# Tuning a minibinder against a putative flavodoxin

We started with a helical minibinder of 92 residues, which laid its second and fourth helices against a helix and a neighboring strand of its target, a putative flavodoxin from Bacillota. The structures and binding effects you will meet here were all a prediction model's guesses, presumably reasonable but never measured.

The target: MKTAIIYDSRTHTTEKAAAFIAKGIVESGYSEVRCFNIDEADLDYIKQSDMVIFGSPTYMASVTGKMKNWLESNIKKLNLAGKLGGAYATEQYIHGGAENAIKEMIVFMMVAGMMVYSGGSACGKPVIHLGPVGMSQNIEDFEEVFFIYGKRMGEQLGKLQKS

The starting binder: SIYSKELEKFGKEAKKKAEKAAEKGDVNNYVIYEALKRGVERIVKLIAKGLLTEEDKKELIRLLKKALKSDDVDEKLRILREIHKINNEAAN

Modelled complex:
């Protein structure tokens, strides 16, 4: 099975978070994974993926304008319907609105007909209700939570394929 | 075991390649080499528990050598899945 992680990142912090998630997905043993900045995304790999995870830095309590524009421009090209989906965000402020950026990506995924998952309360601690958040200035301190999220996403993909 | 020194060498090489990939912003190779490093650590544990056959140990060494020499991301991903398969079957 294949997973694509798609993000906007200019200072590499949202990109590092994608790498941490990807390591967790590989550890699950159910999927290969590739990470793409939206500037250089392989649309064929995304089309072939069984799971797609979206990521954005938080700007003005929202996704970046670049991420929003990319999603709108490419939704018809990605064959997203029926795929497992997830979202994550990075932020500069603990009260910066990263959960709202995650919700915006979740709404996009629901419009695209995806099955959205985060583990929620069902996977124990750490509890990740919507998607993981990391602070940009010390993103490496969040590696464990992103890794665990990635492992949970990969395990869920494995469960759905067995059914 | 006779595999210990070679596995230690592969772990160090994978770590070094992961560090170089991170410096270049090469996210996909970073993920691959970090996973190879973790795979070596798991192989060492499985050997210590006596859970790998001689045939499995030889095949894992061959796969690790091939992955560390490859410049092809898709080939390295396939090799990593094969390593995970052998390790998972041995752990069951």

Along the binder's helix 2, Val27, Tyr30 and Val31 gathered around target Ala19, while Asn28 hydrogen-bonded to the backbone of target Cys35. Binder Glu34 and Arg38 formed salt bridges with target Lys23 and Glu27, respectively. On helix 4, Asp74 paired with target Arg34, Leu77 lay against target Glu32 and Arg34, and Leu80 and His84 rested on target Val26.

Each candidate was made from the best design so far, the parent sequence, and compared with it.

## Val27→His and His84→Val

Val27→His and His84→Val, when placed in the parent sequence, shifted predicted binding very unfavorably. Binder Val27 had nestled among target Glu15, Ala19 and Cys35, and His84 had touched target Val26. The candidate could not be placed reliably on the target, so we had no new contacts to read. Histidine may have been too bulky for the valine's niche, but either change could have been responsible.

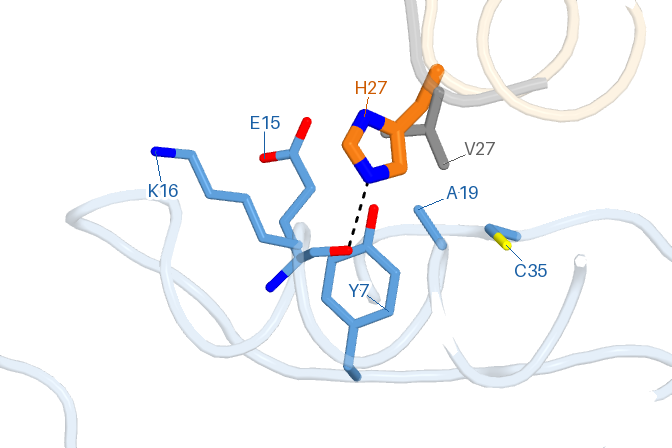
Binder Val27→His near target Glu15, Ala19 and Cys35, with the old side chain in gray, the new in orange and target residues in blue. Only one of the repeated predictions is pictured each time, with dashes for its possible hydrogen bonds; the text follows the consensus of the predictions, so the two can differ.

## Val27→Tyr and Asn28→Asp

For the Val27→Tyr and Asn28→Asp candidate, predicted affinity declined steeply. Again no trustworthy arrangement emerged, leaving the fate of the hydrogen bond from binder position 28 to target Cys35 unknown. Both candidates so far had put a ring at binder position 27, which suggested crowding, though neither tested it alone. We kept the starting design.

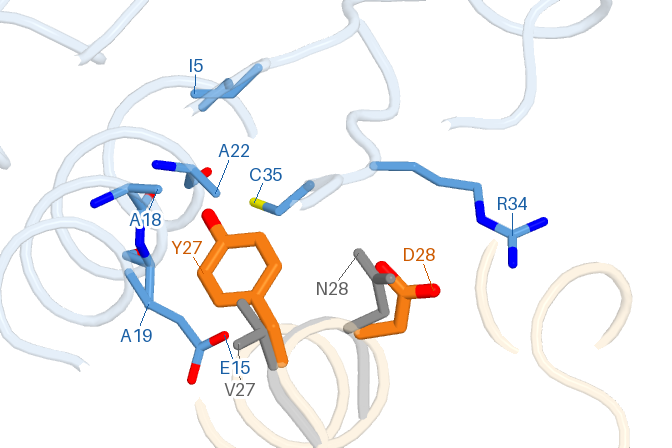
Val27→Tyr and Asn28→Asp, laid onto the earlier design's pose, beside target Glu15, Ala19, Arg34 and Cys35.

## Arg81→Val

Against the parent sequence, the Arg81→Val candidate won on predicted affinity by a wide margin. The arginine, on helix 4, had only grazed target Met1 and Glu32, whereas valine settled against target Gly29 and Glu32. Binder Arg42 and Arg78 also reached target Glu27 and Glu32, respectively, although Val27 let go of target Ala19 and Tyr30 of target Lys23. A short, nonpolar side chain probably fitted more snugly beside the target's loop than a long, charged one. This became the parent sequence.

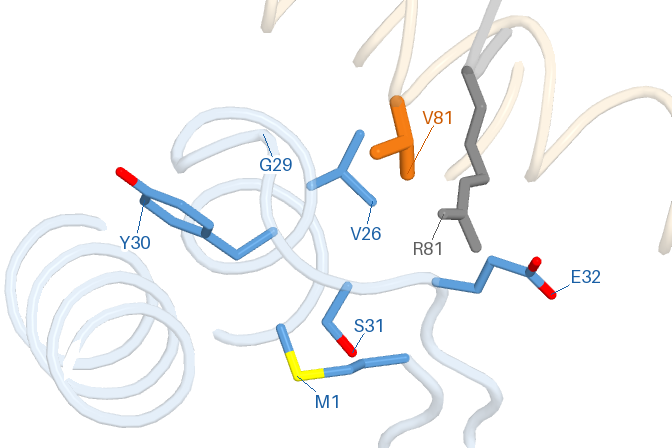
Arg81→Val with target Met1, Val26, Gly29, Ser31 and Glu32.

## Glu34→Leu

Placing Glu34→Leu in the parent sequence moved modelled binding sharply for the worse. On helix 2, the glutamate had both leaned on target Lys23 and paired with its charge. Leucine kept the touch without the salt bridge, while binder Val31 lost target Lys23 and binder Leu80 lost target Val26. The cost could have come from the missing charge, from leucine's branched shape disturbing the packing, or from both.

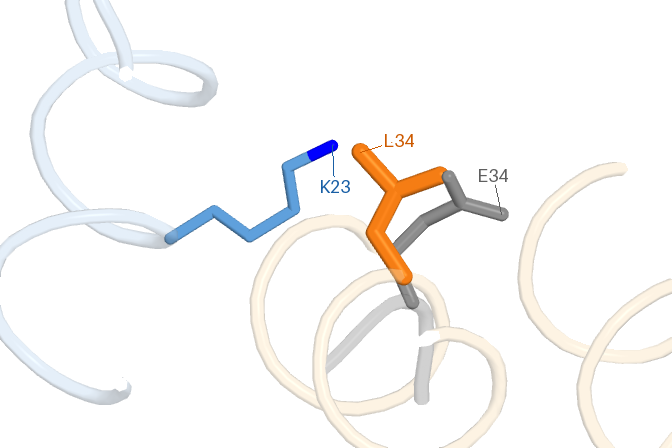
Glu34→Leu beside target Lys23.

## His84→Arg

With His84→Arg, computed affinity fell a long way. In this parent sequence the histidine lay against target Glu27; arginine met target Val26 and Gly29 instead. Although some contacts appeared elsewhere, binder Val81 lost target Gly29 and binder Arg42 lost target Glu27. Perhaps the long arginine displaced its valine neighbor from the loop.

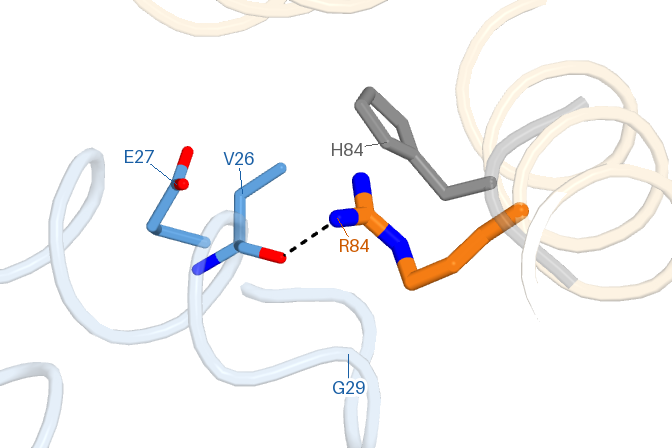
His84→Arg, with the old binder laid onto the new pose, near target Val26, Glu27 and Gly29.

## Leu77→Met

The Leu77→Met candidate beat the parent sequence on predicted affinity. Leucine had by now been touching only target Glu32, but methionine reached target Val26 and Val33 as well, and binder Asn28 drew against target Cys35. Methionine is unbranched and flexible, which plausibly let it follow the nonpolar surface between the target's helix and strand. We carried it forward alongside Val81.

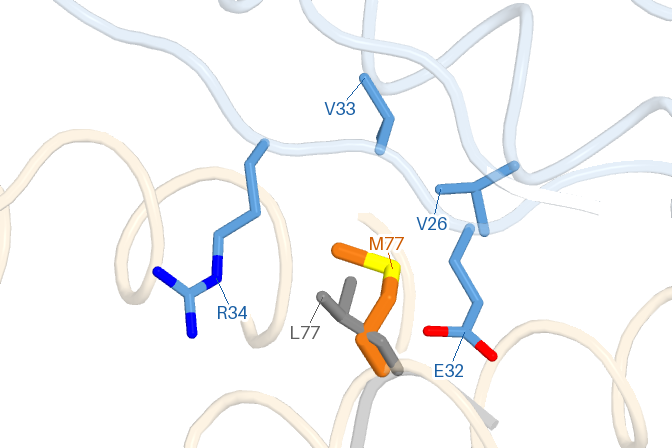
Leu77→Met among target Val26, Glu32, Val33 and Arg34.

## Leu80→Phe

Leu80→Phe, introduced into the parent sequence, gave a strongly unfavorable shift in predicted binding. Both side chains rested on target Val26, so the ring found no new partner. Binder Val27 and Tyr30 recovered their earlier contacts, but Arg42 came off target Glu27 and Val81 off target Gly29. The extra bulk on helix 4 may have tilted the binder.

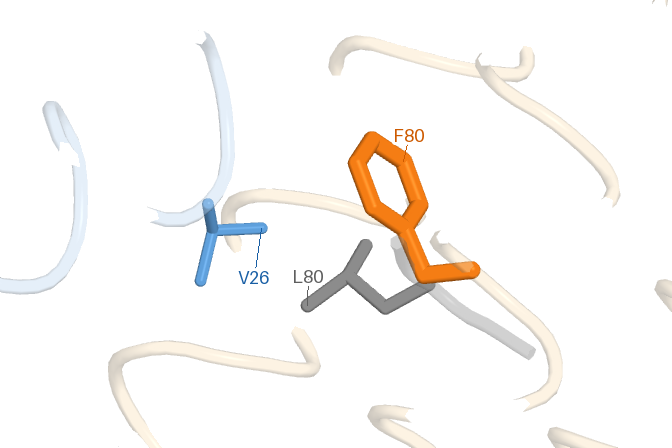
Leu80→Phe next to target Val26.

## Ala35→Ser and Leu80→Ala

For the Ala35→Ser and Leu80→Ala candidate, expected affinity improved. The two positions traded roles at target Val26: serine on helix 2 made a contact that alanine had hardly managed, while the shortened residue 80 nearly withdrew. Binder Val81 now reached target Val26 too, and Val27 regained target Ala19. Removing bulk may have let the neighbors close in, though we could not divide the credit. Both changes entered the parent sequence.

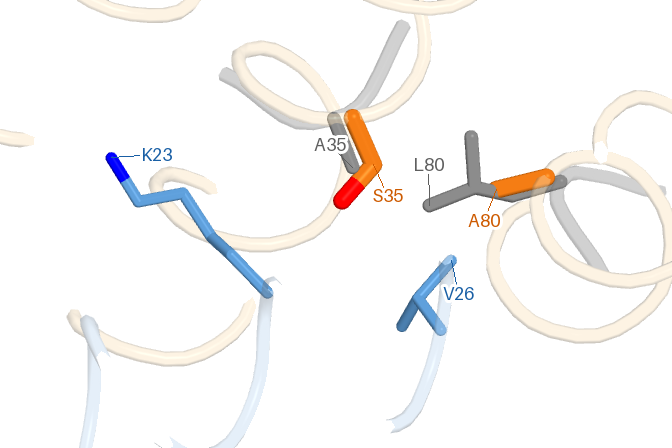
Ala35→Ser and Leu80→Ala with target Lys23 and Val26.

## Arg38→Lys

Against this parent sequence, Arg38→Lys roughly tied on predicted affinity. Lysine preserved the salt bridge from helix 2 to target Glu27, so either positive side chain seemed adequate. A tie did not replace the parent sequence, and Arg38 stayed.

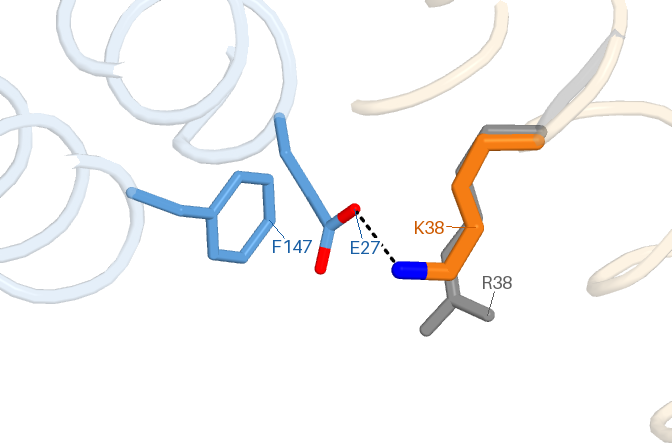
Arg38→Lys near target Glu27 and Phe147.

## Asn28→Asp and Arg78→Met

Asn28→Asp and Arg78→Met together left modelled binding about where it was. Aspartate kept the hydrogen bond to the backbone of target Cys35 and added a salt bridge to target Arg34, while methionine took over arginine's contact with target Glu32. Surface salt bridges compete with water, which might explain the lack of gain. Since aspartate was tolerated here, Val27→Tyr became the likelier culprit in the earlier pair.

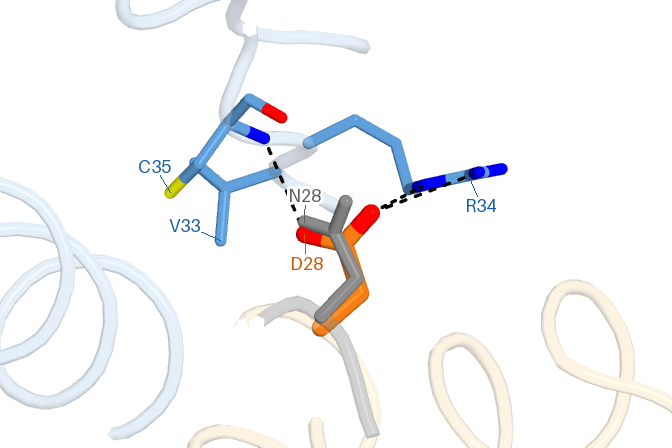
Asn28→Asp beside target Val33, Arg34 and Cys35.

## Arg78→Lys and His84→Phe

For Arg78→Lys with His84→Phe, predicted affinity held about steady. Lysine still touched target Glu32, and phenylalanine covered target Val26 and Glu27 as histidine had. Binder Arg38 picked up target Phe147, while Arg42 left target Glu27. One flat ring apparently could stand in for another at binder position 84, where arginine had fared poorly.

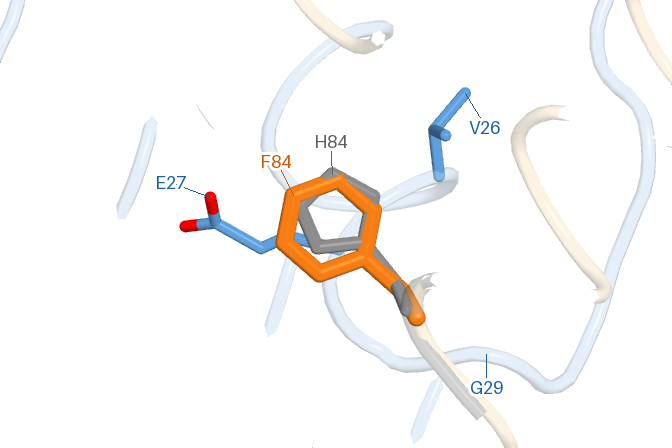
His84→Phe with target Val26, Glu27 and Gly29.

## Ala80→Trp

The Ala80→Trp candidate lost heavily to the parent sequence on computed affinity. Alanine had only brushed target Val26, and tryptophan, for all its size, merely skimmed target Val26 and Glu27. Binder Ser35 lost target Val26 and Arg42 lost target Glu27, although Tyr30 and His84 on the binder gained hydrogen bonds. As with phenylalanine, a large ring here seemed to push other residues out of place.

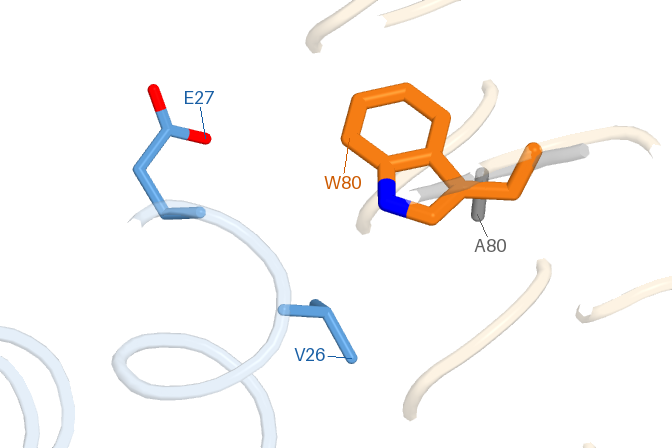
Ala80→Trp near target Val26 and Glu27.

## Tyr30→Arg and Arg42→Lys

Tyr30→Arg and Arg42→Lys, placed in the parent sequence, left predicted binding essentially unmoved. The tyrosine had rested on target Ala19, whereas its replacement scarcely reached target Lys16 and Phe20. Lysine gave up Arg42's contact with target Glu27, and binder Arg38 gained one with target Phe147. Neither of the lost helix 2 contacts appeared essential.

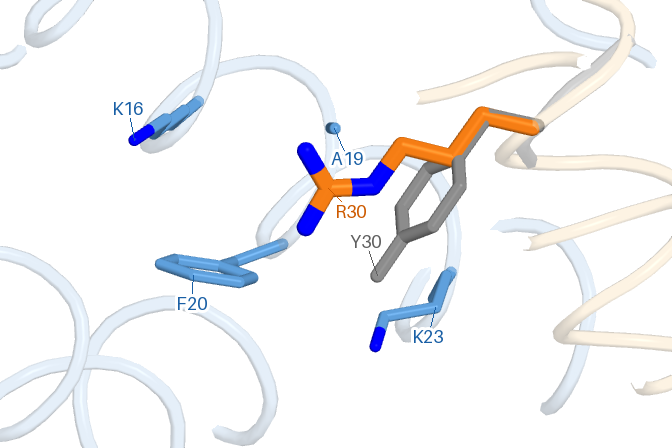
Tyr30→Arg with target Lys16, Ala19, Phe20 and Lys23.

## Lys15→Glu and Glu34→Met

For Lys15→Glu with Glu34→Met, expected affinity stayed about level. Binder position 15, on helix 1, had no lasting contact with the target before or after. Methionine surrendered the salt bridge to target Lys23 and hardly touched that residue. So the bridge was not indispensable, and leucine's earlier result may have owed something to its shape. The parent sequence differed too, as did the accompanying change, and the contacts did not settle the matter.

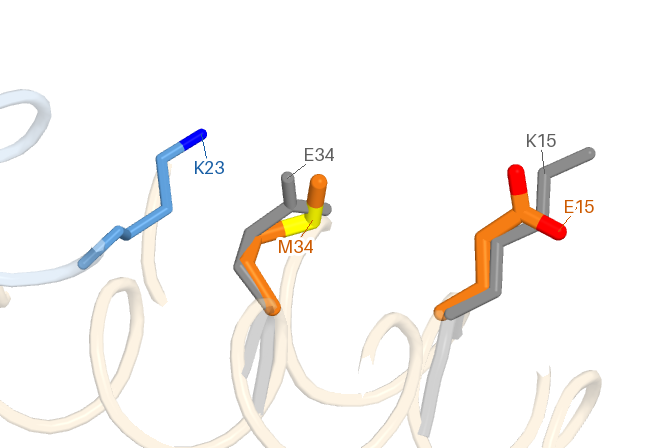
Glu34→Met and Lys15→Glu, with target Lys23 drawn.

## Arg38→Trp and Arg78→Asn

The Arg38→Trp and Arg78→Asn candidate drew roughly even with the parent sequence on predicted affinity. Tryptophan replaced the salt bridge to target Glu27 with a hydrogen bond, and the shorter asparagine all but lost target Glu32. A neutral hydrogen-bond donor seemed sufficient at binder position 38.

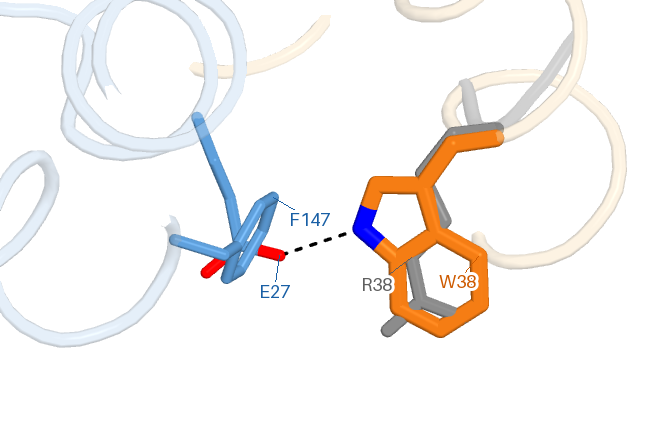
Arg38→Trp beside target Glu27 and Phe147.

## Arg42→His

Putting Arg42→His into the parent sequence made no clear difference to modelled binding. Arginine had lain against target Glu27, and histidine hydrogen-bonded to it, while binder Arg38 gained contact with target Phe147. This looked like an even exchange between polar side chains.

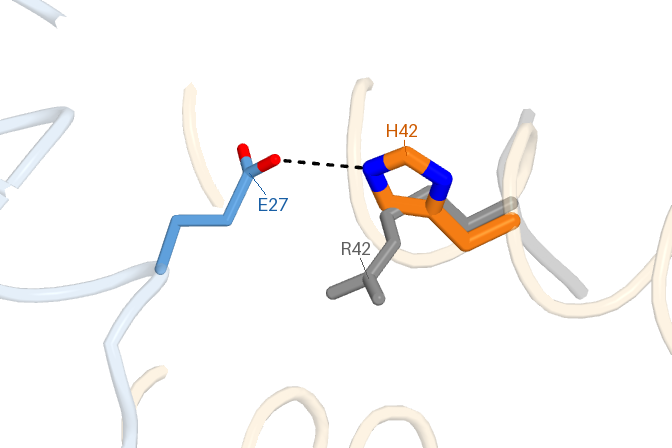
Arg42→His next to target Glu27.

## Arg78→Glu

For the Arg78→Glu candidate, predicted affinity was about unchanged. Arginine's contact with target Glu32 gave way to two negative charges sitting close together. You might have expected a penalty, and the contacts did not explain its absence; perhaps water screened the repulsion.

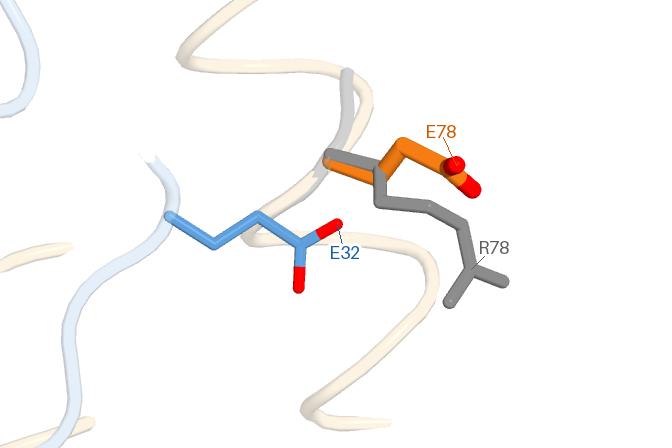
Arg78→Glu beside target Glu32.

## The resulting design and what the target wanted

The best design carried Ala35→Ser, Leu77→Met, Leu80→Ala and Arg81→Val. Its interface was modelled with confidence, and it was predicted to bind far better than the start.

Its sequence: SIYSKELEKFGKEAKKKAEKAAEKGDVNNYVIYESLKRGVERIVKLIAKGLLTEEDKKELIRLLKKALKSDDVDEKMRIAVEIHKINNEAAN

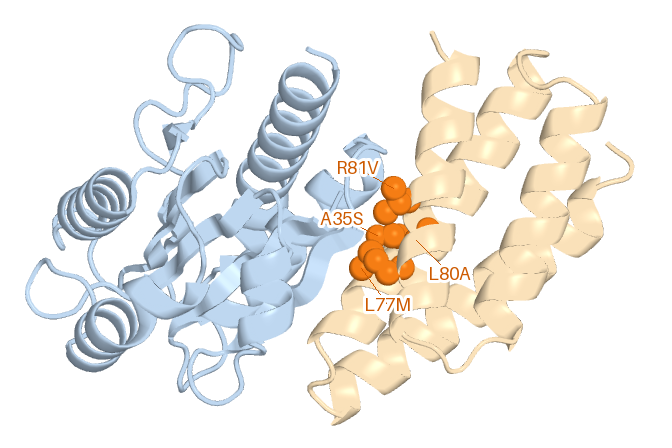
The whole final complex, with the target in pale blue, the binder in pale orange and the side chains that differed from the start as orange spheres.

So what did the predictions favor? Above all, they favored close, uncrowded packing around target Val26 and the adjoining loop and strand. On the binder, that meant a flexible, nonpolar methionine at 77, a compact valine at 81, a ring such as histidine or phenylalanine at 84, and the small pair Ser35 and Ala80, tested only together.

Along helix 2, the favored design kept Val27 and Val31 against target Ala19. Polar contacts surrounded this packing: binder Asn28 and Asn88 hydrogen-bonded to the target's backbone, and binder Glu34, Arg38 and Asp74 paired with target Lys23, Glu27 and Arg34, respectively. Binder positions 31, 74 and 88 were never varied, so their importance remained untested. Position 38 accepted other hydrogen-bond donors, and positions 30, 42 and especially 78 were forgiving.

The predictions argued against large rings at binder position 80, arginine at 81 or 84, leucine at 34 and, less certainly, rings at 27. On this surface, getting each side chain's size and shape to fit appeared to matter more than adding another charge pair.